Changing a minibinder against a Flavobacteriales protein

The starting design is a 78-residue helical minibinder, modelled with its second and third helices lying against the target, a large polyvalent protein associated domain-containing protein from Flavobacteriales. Nothing here rests on measurement; every structure and every effect on binding is predicted.

Target sequence: MAYITKEEVQEIREKIKSKFPTKDGWKFSIKRENYSGVKIAILQGCVNFQNKAGYSIRPTKETHPYLQQIYSIANAGNHDNSDSMTDYFDVGWYVWLSVGSWDKEYKFLKK

Starting binder sequence: SFEALKQEIINLINEIERVLAERGHKLSPSKRRNAQRWLAANVAEFREAVREEGPPHFTEAHAESFLRELRAIFNRLQ

The two are predicted to dock like this:
Amino acid sequence: MAYITKEEVQEIREKIKSKFPTKDGWKFSIKRENYSGVKIAILQGCVNFQNKAGYSIRPTKETHPYLQQIYSIANAGNHDNSDSMTDYFDVGWYVWLSVGSWDKEYKFLKK
Amino acid sequence: SFEALKQEIINLINEIERVLAERGHKLSPSKRRNAQRWLAANVAEFREAVREEGPPHFTEAHAESFLRELRAIFNRLQ
């Protein structure tokens, strides 16, 4: 069963904010969700993202490296030992990444 | 179950569309526009994702997360 601790979420939060600091215009929401995952919303930045739920993000040449870095940070201590042939699922924790949310529009800071 | 989550999402989308017409004034104009744009885009992607031929990246965890977003909208309009 997937599980993430508050300490693991805090470590992810600190690493993301170190890589994408507020002094450069970045803002995030980073929360533990249902004890099973970390939910990361990109709320502000200087990259032209569109507001999207995580499953609907389609990376572009411009956005892909940022999404990849965020996913990499969030997955650094994670694992997935699932076996679809036996219906065995062993995931350390889930990572959800979105751009904005229904009530918090992503703010693109041009330049 | 994953199929039950998908059906619950469909039902809640329909309810939100109904109550947004009736109670959308409970949101500020800018928040209402953002919610409407978010719903339009993400509902379209959800419907594409849940077809049996849809992208494999839509998982049970994504369904749970999306359902929570939809419930937040619905509860705000009560």
């Amino acid at each position: 069963m997937a599980y993430i601790t508050k300490e693991e979420v805090q470590e992810i939060r600190e690493k993301i904010k170190s890589k994408f600091p507020t002094k450069d215009g970045w803002k995030f929401s980073i929360k533990r969700e249902n004890y099973s995952g970390v939910k990361i919303a990109i709320l502000q930045g200087c990259v032209n993202f569109q507001n999207k739920a995580g499953y609907s993000i389609r990376p572009t040449k411009e956005t892909h490296p940022y999404l990849q870095q965020i996913y990499s940070i969030a997955n650094a201590g994670n694992h997935d030992n699932s076996d679809s042939m036996t219906d065995y699922f062993d995931v350390g924790w889930y990572v959800w990444l979105s751009v904005g949310s229904w009530d918090k529009e992503y703010k693109f800071l041009k330049k | 179950s994953f199929e039950a989550l998908k059906q619950e999402i469909i039902n809640l989308i329909n309810e939100i569309e109904r109550v947004l017409a009736e109670r959308g004034h409970k949101l500020s104009p800018s928040k209402r526009r953002n919610a409407q744009r978010w719903l339009a885009a993400n509902v379209a992607e959800f419907r594409e994702a849940v077809r049996e031929e849809g992208p494999p990246h839509f998982t049970e965890a994504h369904a749970e997360s999306f359902l929570r977003e939809l419930r937040a909208i619905f509860n705000r309009l009560q």

On helix 2 of the binder, N34 hydrogen-bonds to the backbone of target S101 and W102, and W38 rests against the same residues. Binder N42 bonds to the backbone of target A53, while R37 and E45 form salt bridges with target E105 and R58. On helix 3, binder A61 and H62 meet the target's aromatic patch of Y55, Y94 and W96, binder S65 and E69 engage target K39, and binder A72, I73 and R76 gather around target W102. Each mutant is made from, and compared with, the best design so far, called the reference.

Is predicted binding better after E45W+E69Y? No, it is far worse. In the reference, binder E45 lies against target Y55 and S56 and pairs with R58, while binder E69 pairs with target K39. The mutant finds no reliable position on the target. Trading salt bridges for bulky neutral rings is a plausible cause, though neither change can be blamed alone.

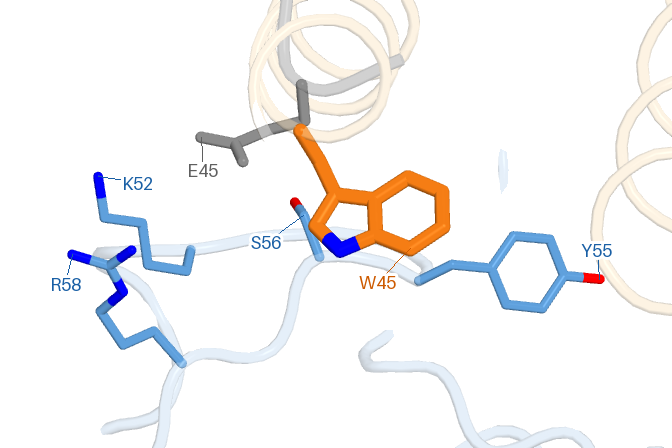
E45W is shown with the old side chain in gray, the new one in orange, and target K52, Y55, S56 and R58 in blue. These views use one predicted model apiece and draw its polar contacts as dashes; the description keeps to bonds found in a majority of the models.

If we make L27P, do we lose affinity? Yes, predicted affinity falls. Binder L27 sits in the loop before helix 2 and only grazes target W102, yet with proline the binder's placement becomes uncertain. So slight a contact explains little. Proline may instead restrict the loop or remove packing within the binder.

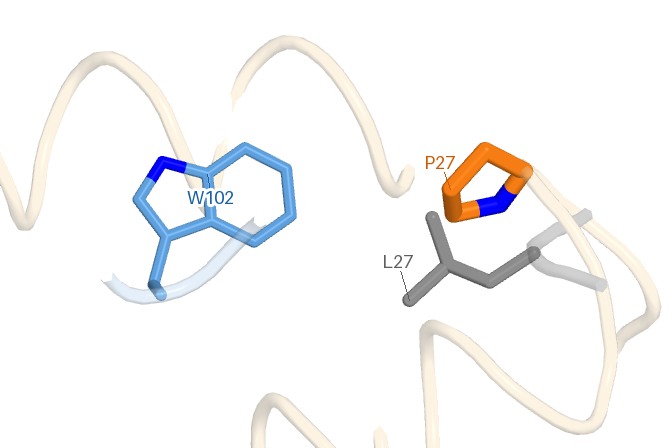
L27P is laid onto the earlier design's pose, beside target W102.

Should we keep or toss E17L? Keep it; predicted binding improves, and this mutant becomes the reference. Position 17 is on helix 1, where neither side chain makes lasting contact with the target. Elsewhere, binder W38 and N42 gain contact with target Y55, and binder K31 loosens from target D103. Leucine might stabilize the helical bundle and shift how it sits, but any such effect is indirect.

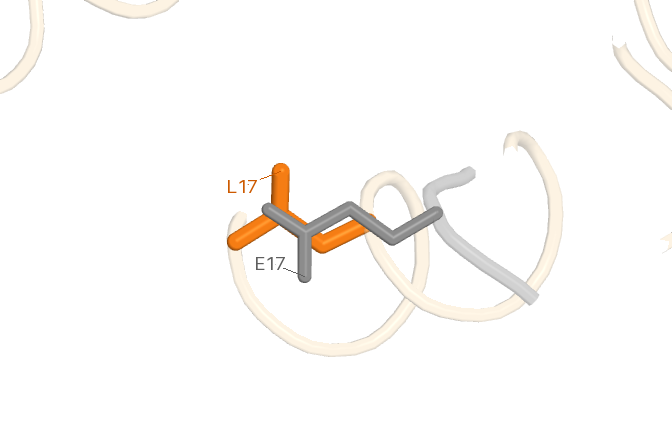
E17L is shown with no target residue near enough to draw.

Does N34Q give a better, worse or equivalent binder? A far worse one, by prediction. Binder N34, on helix 2, hydrogen-bonds to the backbone of target S101 and W102 and touches E105. Glutamine offers the same amide on a longer arm, and no convincing complex results. Backbone partners have little freedom to move, so the reach of the side chain probably matters.

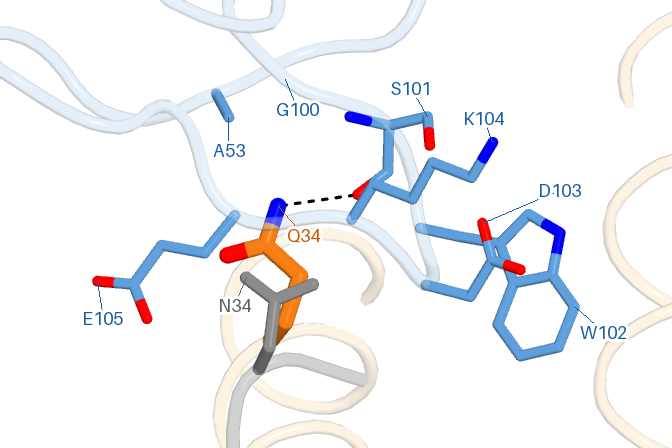
N34Q is shown among target A53 and the stretch from G100 to E105.

Is binding better after A35P+A61K? No, it is predicted to be much worse. Binder A35 on helix 2 just brushes target W102, and A61 on helix 3 rests on target Y94. With both changed, the binder has no settled placement. Proline may disrupt the helix right beside N34, and lysine may suit the aromatic patch poorly, but their effects cannot be separated.

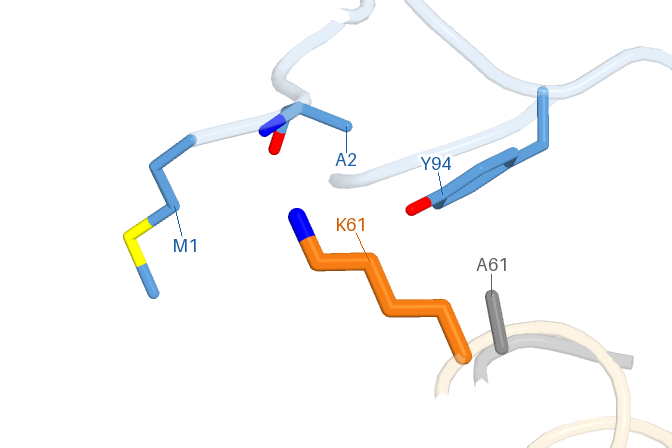
A61K is laid onto the earlier design's pose, near target M1, A2 and Y94.

Does making H62W cost affinity? Yes, modelled affinity drops sharply. Binder H62, on helix 3, lies against target W96 and makes a backbone hydrogen bond to target Y55. The mutant cannot be placed with confidence, which suggests that the larger ring does not fit between these aromatic neighbors.

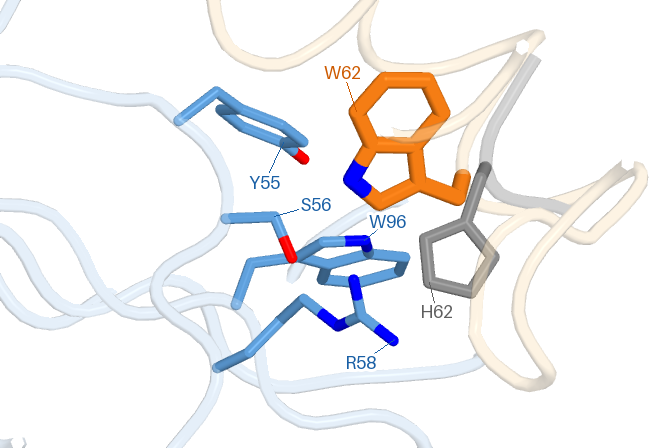
H62W is shown with target Y55, S56, R58 and W96.

Is P56A one to keep or toss? Either; predicted binding is about the same, so the reference retains proline. Neither residue at this binder loop position holds a contact with the target. Binder R68 loses its contact with target N34 at no evident cost, and the loop seems able to do without proline's rigidity.

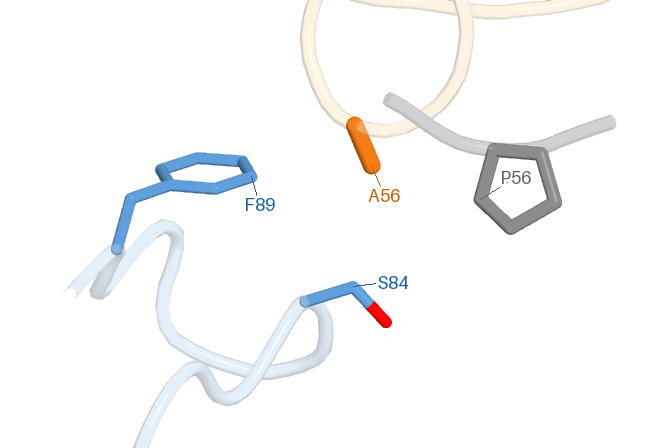
P56A is shown with the old binder laid onto the new pose, near target S84 and F89.

How does W38M rate: better, worse or equivalent? Much worse, in predicted binding. Binder W38 spreads from helix 2 across target Y55, S101 and W102, and with methionine there is no dependable arrangement of the complex. A slim, flexible side chain probably cannot replace a broad ring that spans both target aromatics.

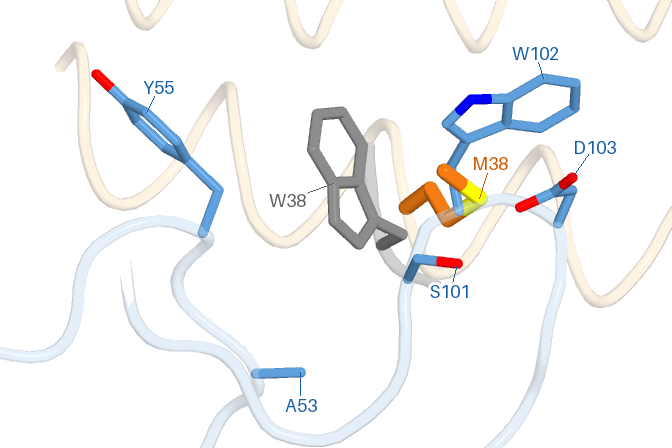
W38M is laid onto the earlier design's pose, among target A53, Y55, S101, W102 and D103.

Is binding better after A61V? Not better; the prediction is essentially unchanged, and alanine stays. Binder A61 touches target Y94, whereas valine reaches both Y94 and W96, and binder A41 also comes against target A53. There appears to be room for a small branched side chain, but the added contact brings no clear benefit.

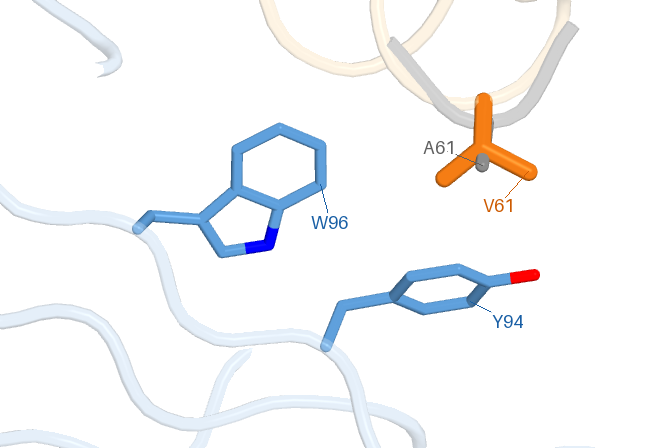
A61V is shown beside target Y94 and W96.

If we make R37I+E45M, do we lose affinity? Yes, the predicted loss is large, and the mutant has no well-defined seat on the target. Both changes are on helix 2. Binder R37 forms a salt bridge with target E105, while E45 in this reference only skims target G54. The lost bridge is a natural suspect, although this pair does not isolate it.

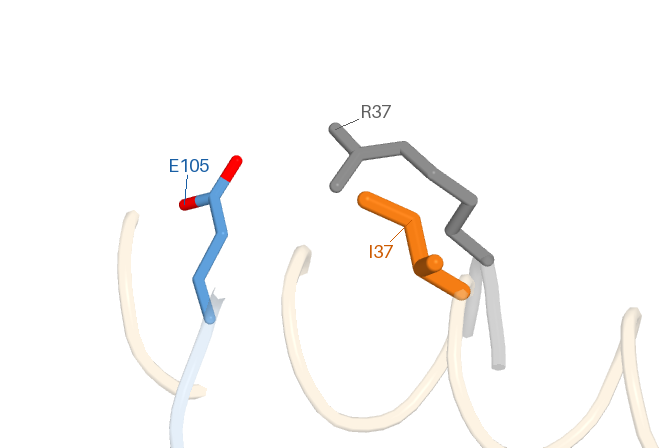
R37I is laid onto the earlier design's pose, next to target E105.

For binding, do we keep or toss F66M? Toss it; computed binding worsens greatly. Binder F66, on helix 3, leans on target Y55, and methionine leaves the complex unresolved. Both side chains are hydrophobic, so the flat, rigid ring is likely what counts, either against the tyrosine or in supporting the binder's own fold.

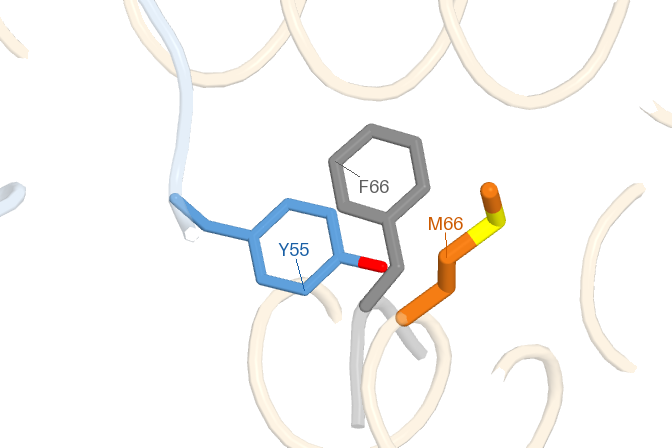
F66M is shown beside target Y55.

Is the S65K mutant a better, worse or equivalent binder? A far better one, as predicted, and it becomes the reference, carrying E17L along. Binder S65, on helix 3, hydrogen-bonds to target E33 and touches W96. Lysine forms a salt bridge with E33 and lies along E33, Y55 and W96, while binder W38 and N42 gain hydrogen bonds to the backbone of target A53. A hydrocarbon stem against the rings and a positive tip at the acid seem to outweigh the like charge of nearby target K39.

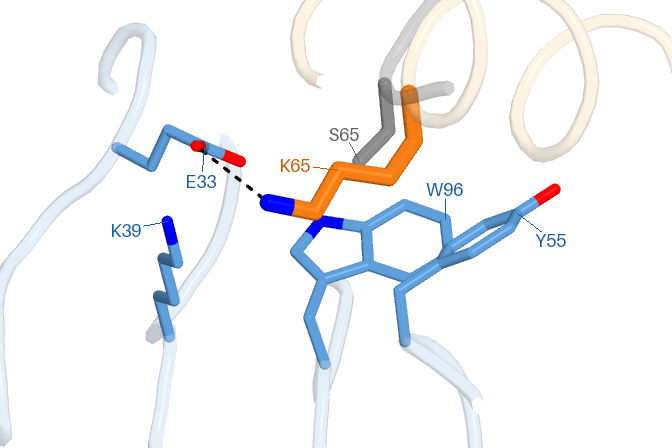
S65K is shown with target E33, K39, Y55 and W96.

Does binding improve after A61W? No, it is expected to be far weaker. Binder A61 sits against target Y94, and tryptophan there leaves no trustworthy docking. Since valine is tolerated in the earlier reference, the likely problem is too much bulk for the available space.

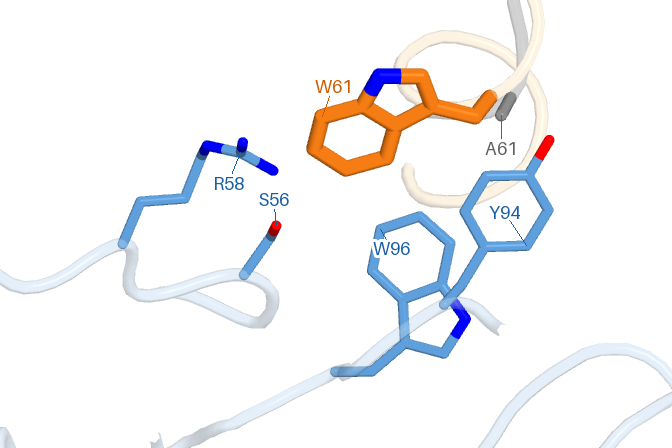
A61W is laid onto the earlier design's pose, near target S56, R58, Y94 and W96.

Do we lose affinity with R76Y? Yes, predicted affinity falls steeply. Binder R76, near the end of helix 3, lies against target W102, and the tyrosine mutant has no clear placement. Arginine can lay its flexible chain and positive charge over a tryptophan ring, an arrangement that a stiff, neutral tyrosine may be unable to copy.

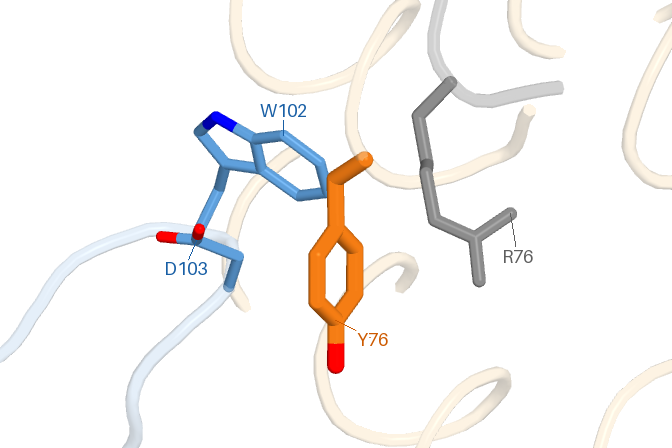
R76Y is laid onto the earlier design's pose, beside target W102 and D103.

Should K31L+A35I be kept or tossed? Kept; modelled binding improves, and both changes join the reference. Before, binder K31 only grazes target W102 and D103, and A35 hardly reaches W102. Now L31 rests on D103 and I35 on W102. Fuller nonpolar packing between helix 2 and this target loop probably helps, though the credit belongs to the pair.

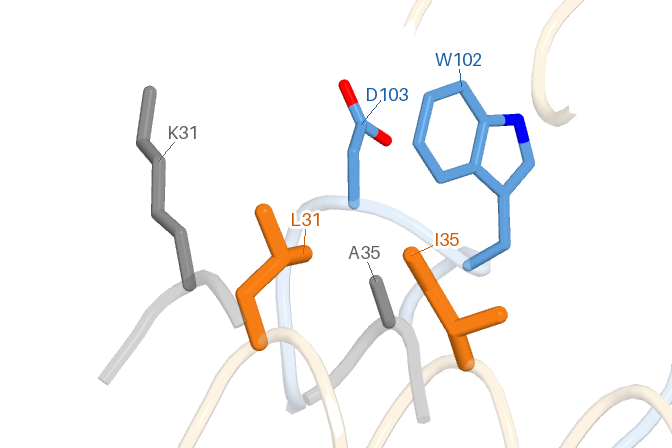
K31L+A35I is shown with target W102 and D103.

Does N34K+K65S leave the binder better, worse or equivalent? Far worse, by prediction, with no reliable bound position. The first change removes the amide that bonds to the backbone of target S101 and W102. The second gives up lysine's salt bridge with target E33 and its reach across Y55 and W96. The earlier single changes at these positions suggest that both contribute.

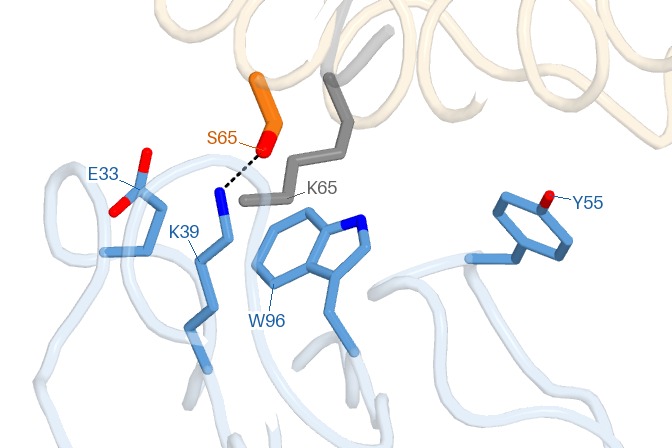
K65S is shown with target E33, K39, Y55 and W96.

Is binding better after K65L+I73V? No, the prediction is worse. Binder L65 still touches target E33 and W96 but lacks the salt bridge and the Y55 contact, while V73, like isoleucine, meets target W102. Binder F58 gains contact with target Y55, and binder R68 with target E33 and N34. Along helix 2, however, L31 leaves target D103, W38 leaves target Y55, and N42 loses its bond to target A53. The missing charge may explain the decline, but the smaller valine could share in it.

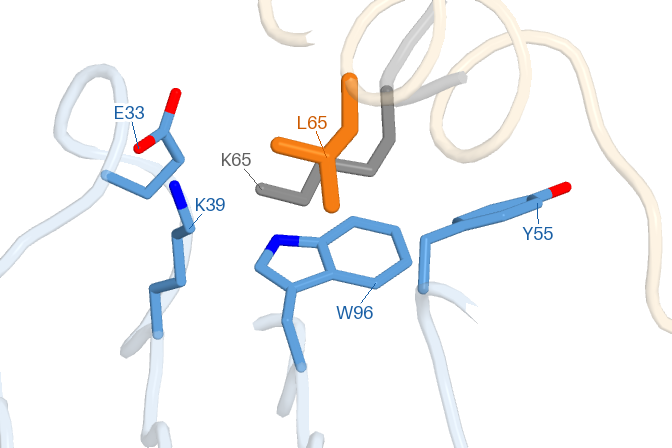
K65L is shown among target E33, K39, Y55 and W96.

If we make A61N, do we lose affinity? No, predicted affinity stays about level, and the reference is unchanged. Asparagine on the binder preserves alanine's contact with target Y94 and adds a hydrogen bond to it. That bond may simply repay the cost of taking the amide out of water.

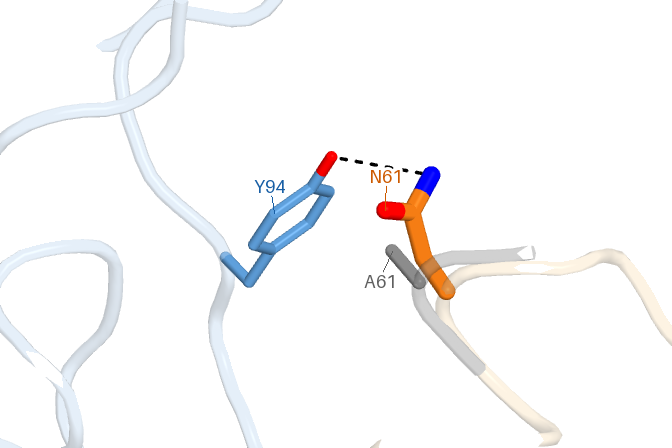
A61N is shown next to target Y94.

Do we keep or toss W38I? Toss it; binding is predicted to be much weaker. Binder W38 touches target Y55 and W102, whereas isoleucine touches A53 and W102 and no longer reaches Y55. Together with the methionine mutant, this suggests that the position needs the breadth of tryptophan as well as its hydrophobicity.

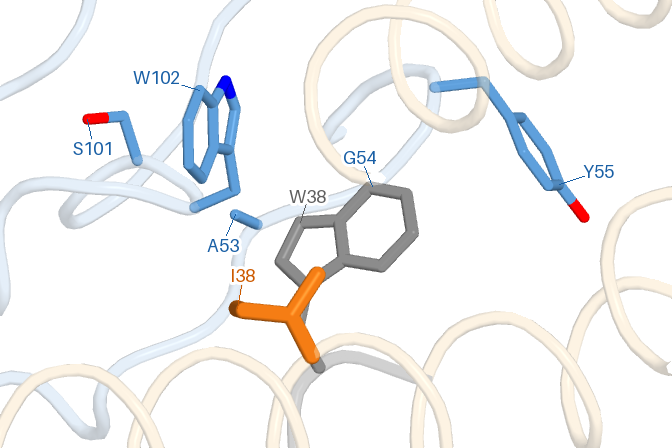
W38I is shown with target A53, G54, Y55, S101 and W102.

The best design overall is E17L+K31L+A35I+S65K. It is predicted to bind far better than the start, and its interface is modelled with confidence.

Final binder sequence: SFEALKQEIINLINEILRVLAERGHKLSPSLRRNIQRWLAANVAEFREAVREEGPPHFTEAHAEKFLRELRAIFNRLQ

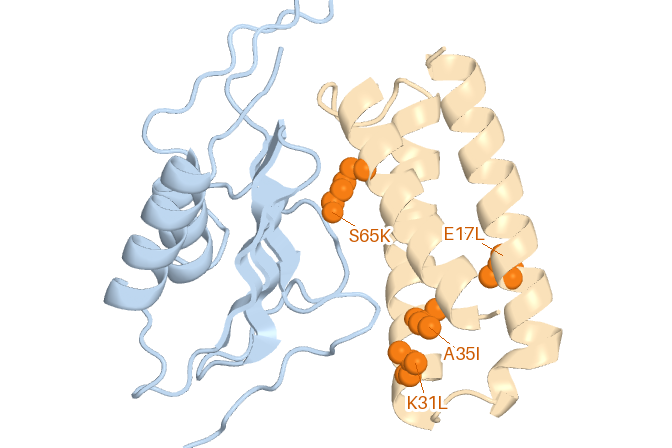
The whole final complex is shown with the target in pale blue, the binder in pale orange, and side chains that differ from the start as orange spheres.

What does this target want from a binder? The predictions favor close packing around target W102, supplied by binder I35, W38, A72, I73 and R76, with L31 against neighboring target D103. They favor a short amide at binder position 34 to meet the backbone of that loop, a broad tryptophan at 38 to span target W102 and Y55, and arginine over tyrosine at 76.

Around target Y55 and W96, the favored binder has histidine at 62, phenylalanine at 66, and an asparagine at 42 bonded to the backbone of target A53. Position 65 does best with a long, positive lysine that crosses the rings to target E33, supported by salt bridges from binder R68 to target E33 and from binder E69 to target K39. Binder position 61 accepts alanine, valine or asparagine, and leucine is preferred to glutamate at 17, away from the interface.

The predictions argue against tryptophan at binder position 61 or 62, a longer side chain at 34, nonaromatic replacements at 38 or 66, and proline at 27. Proline at 35 and neutral replacements for the charges at 37, 45 and 69 also look unpromising, though that evidence comes only from paired changes.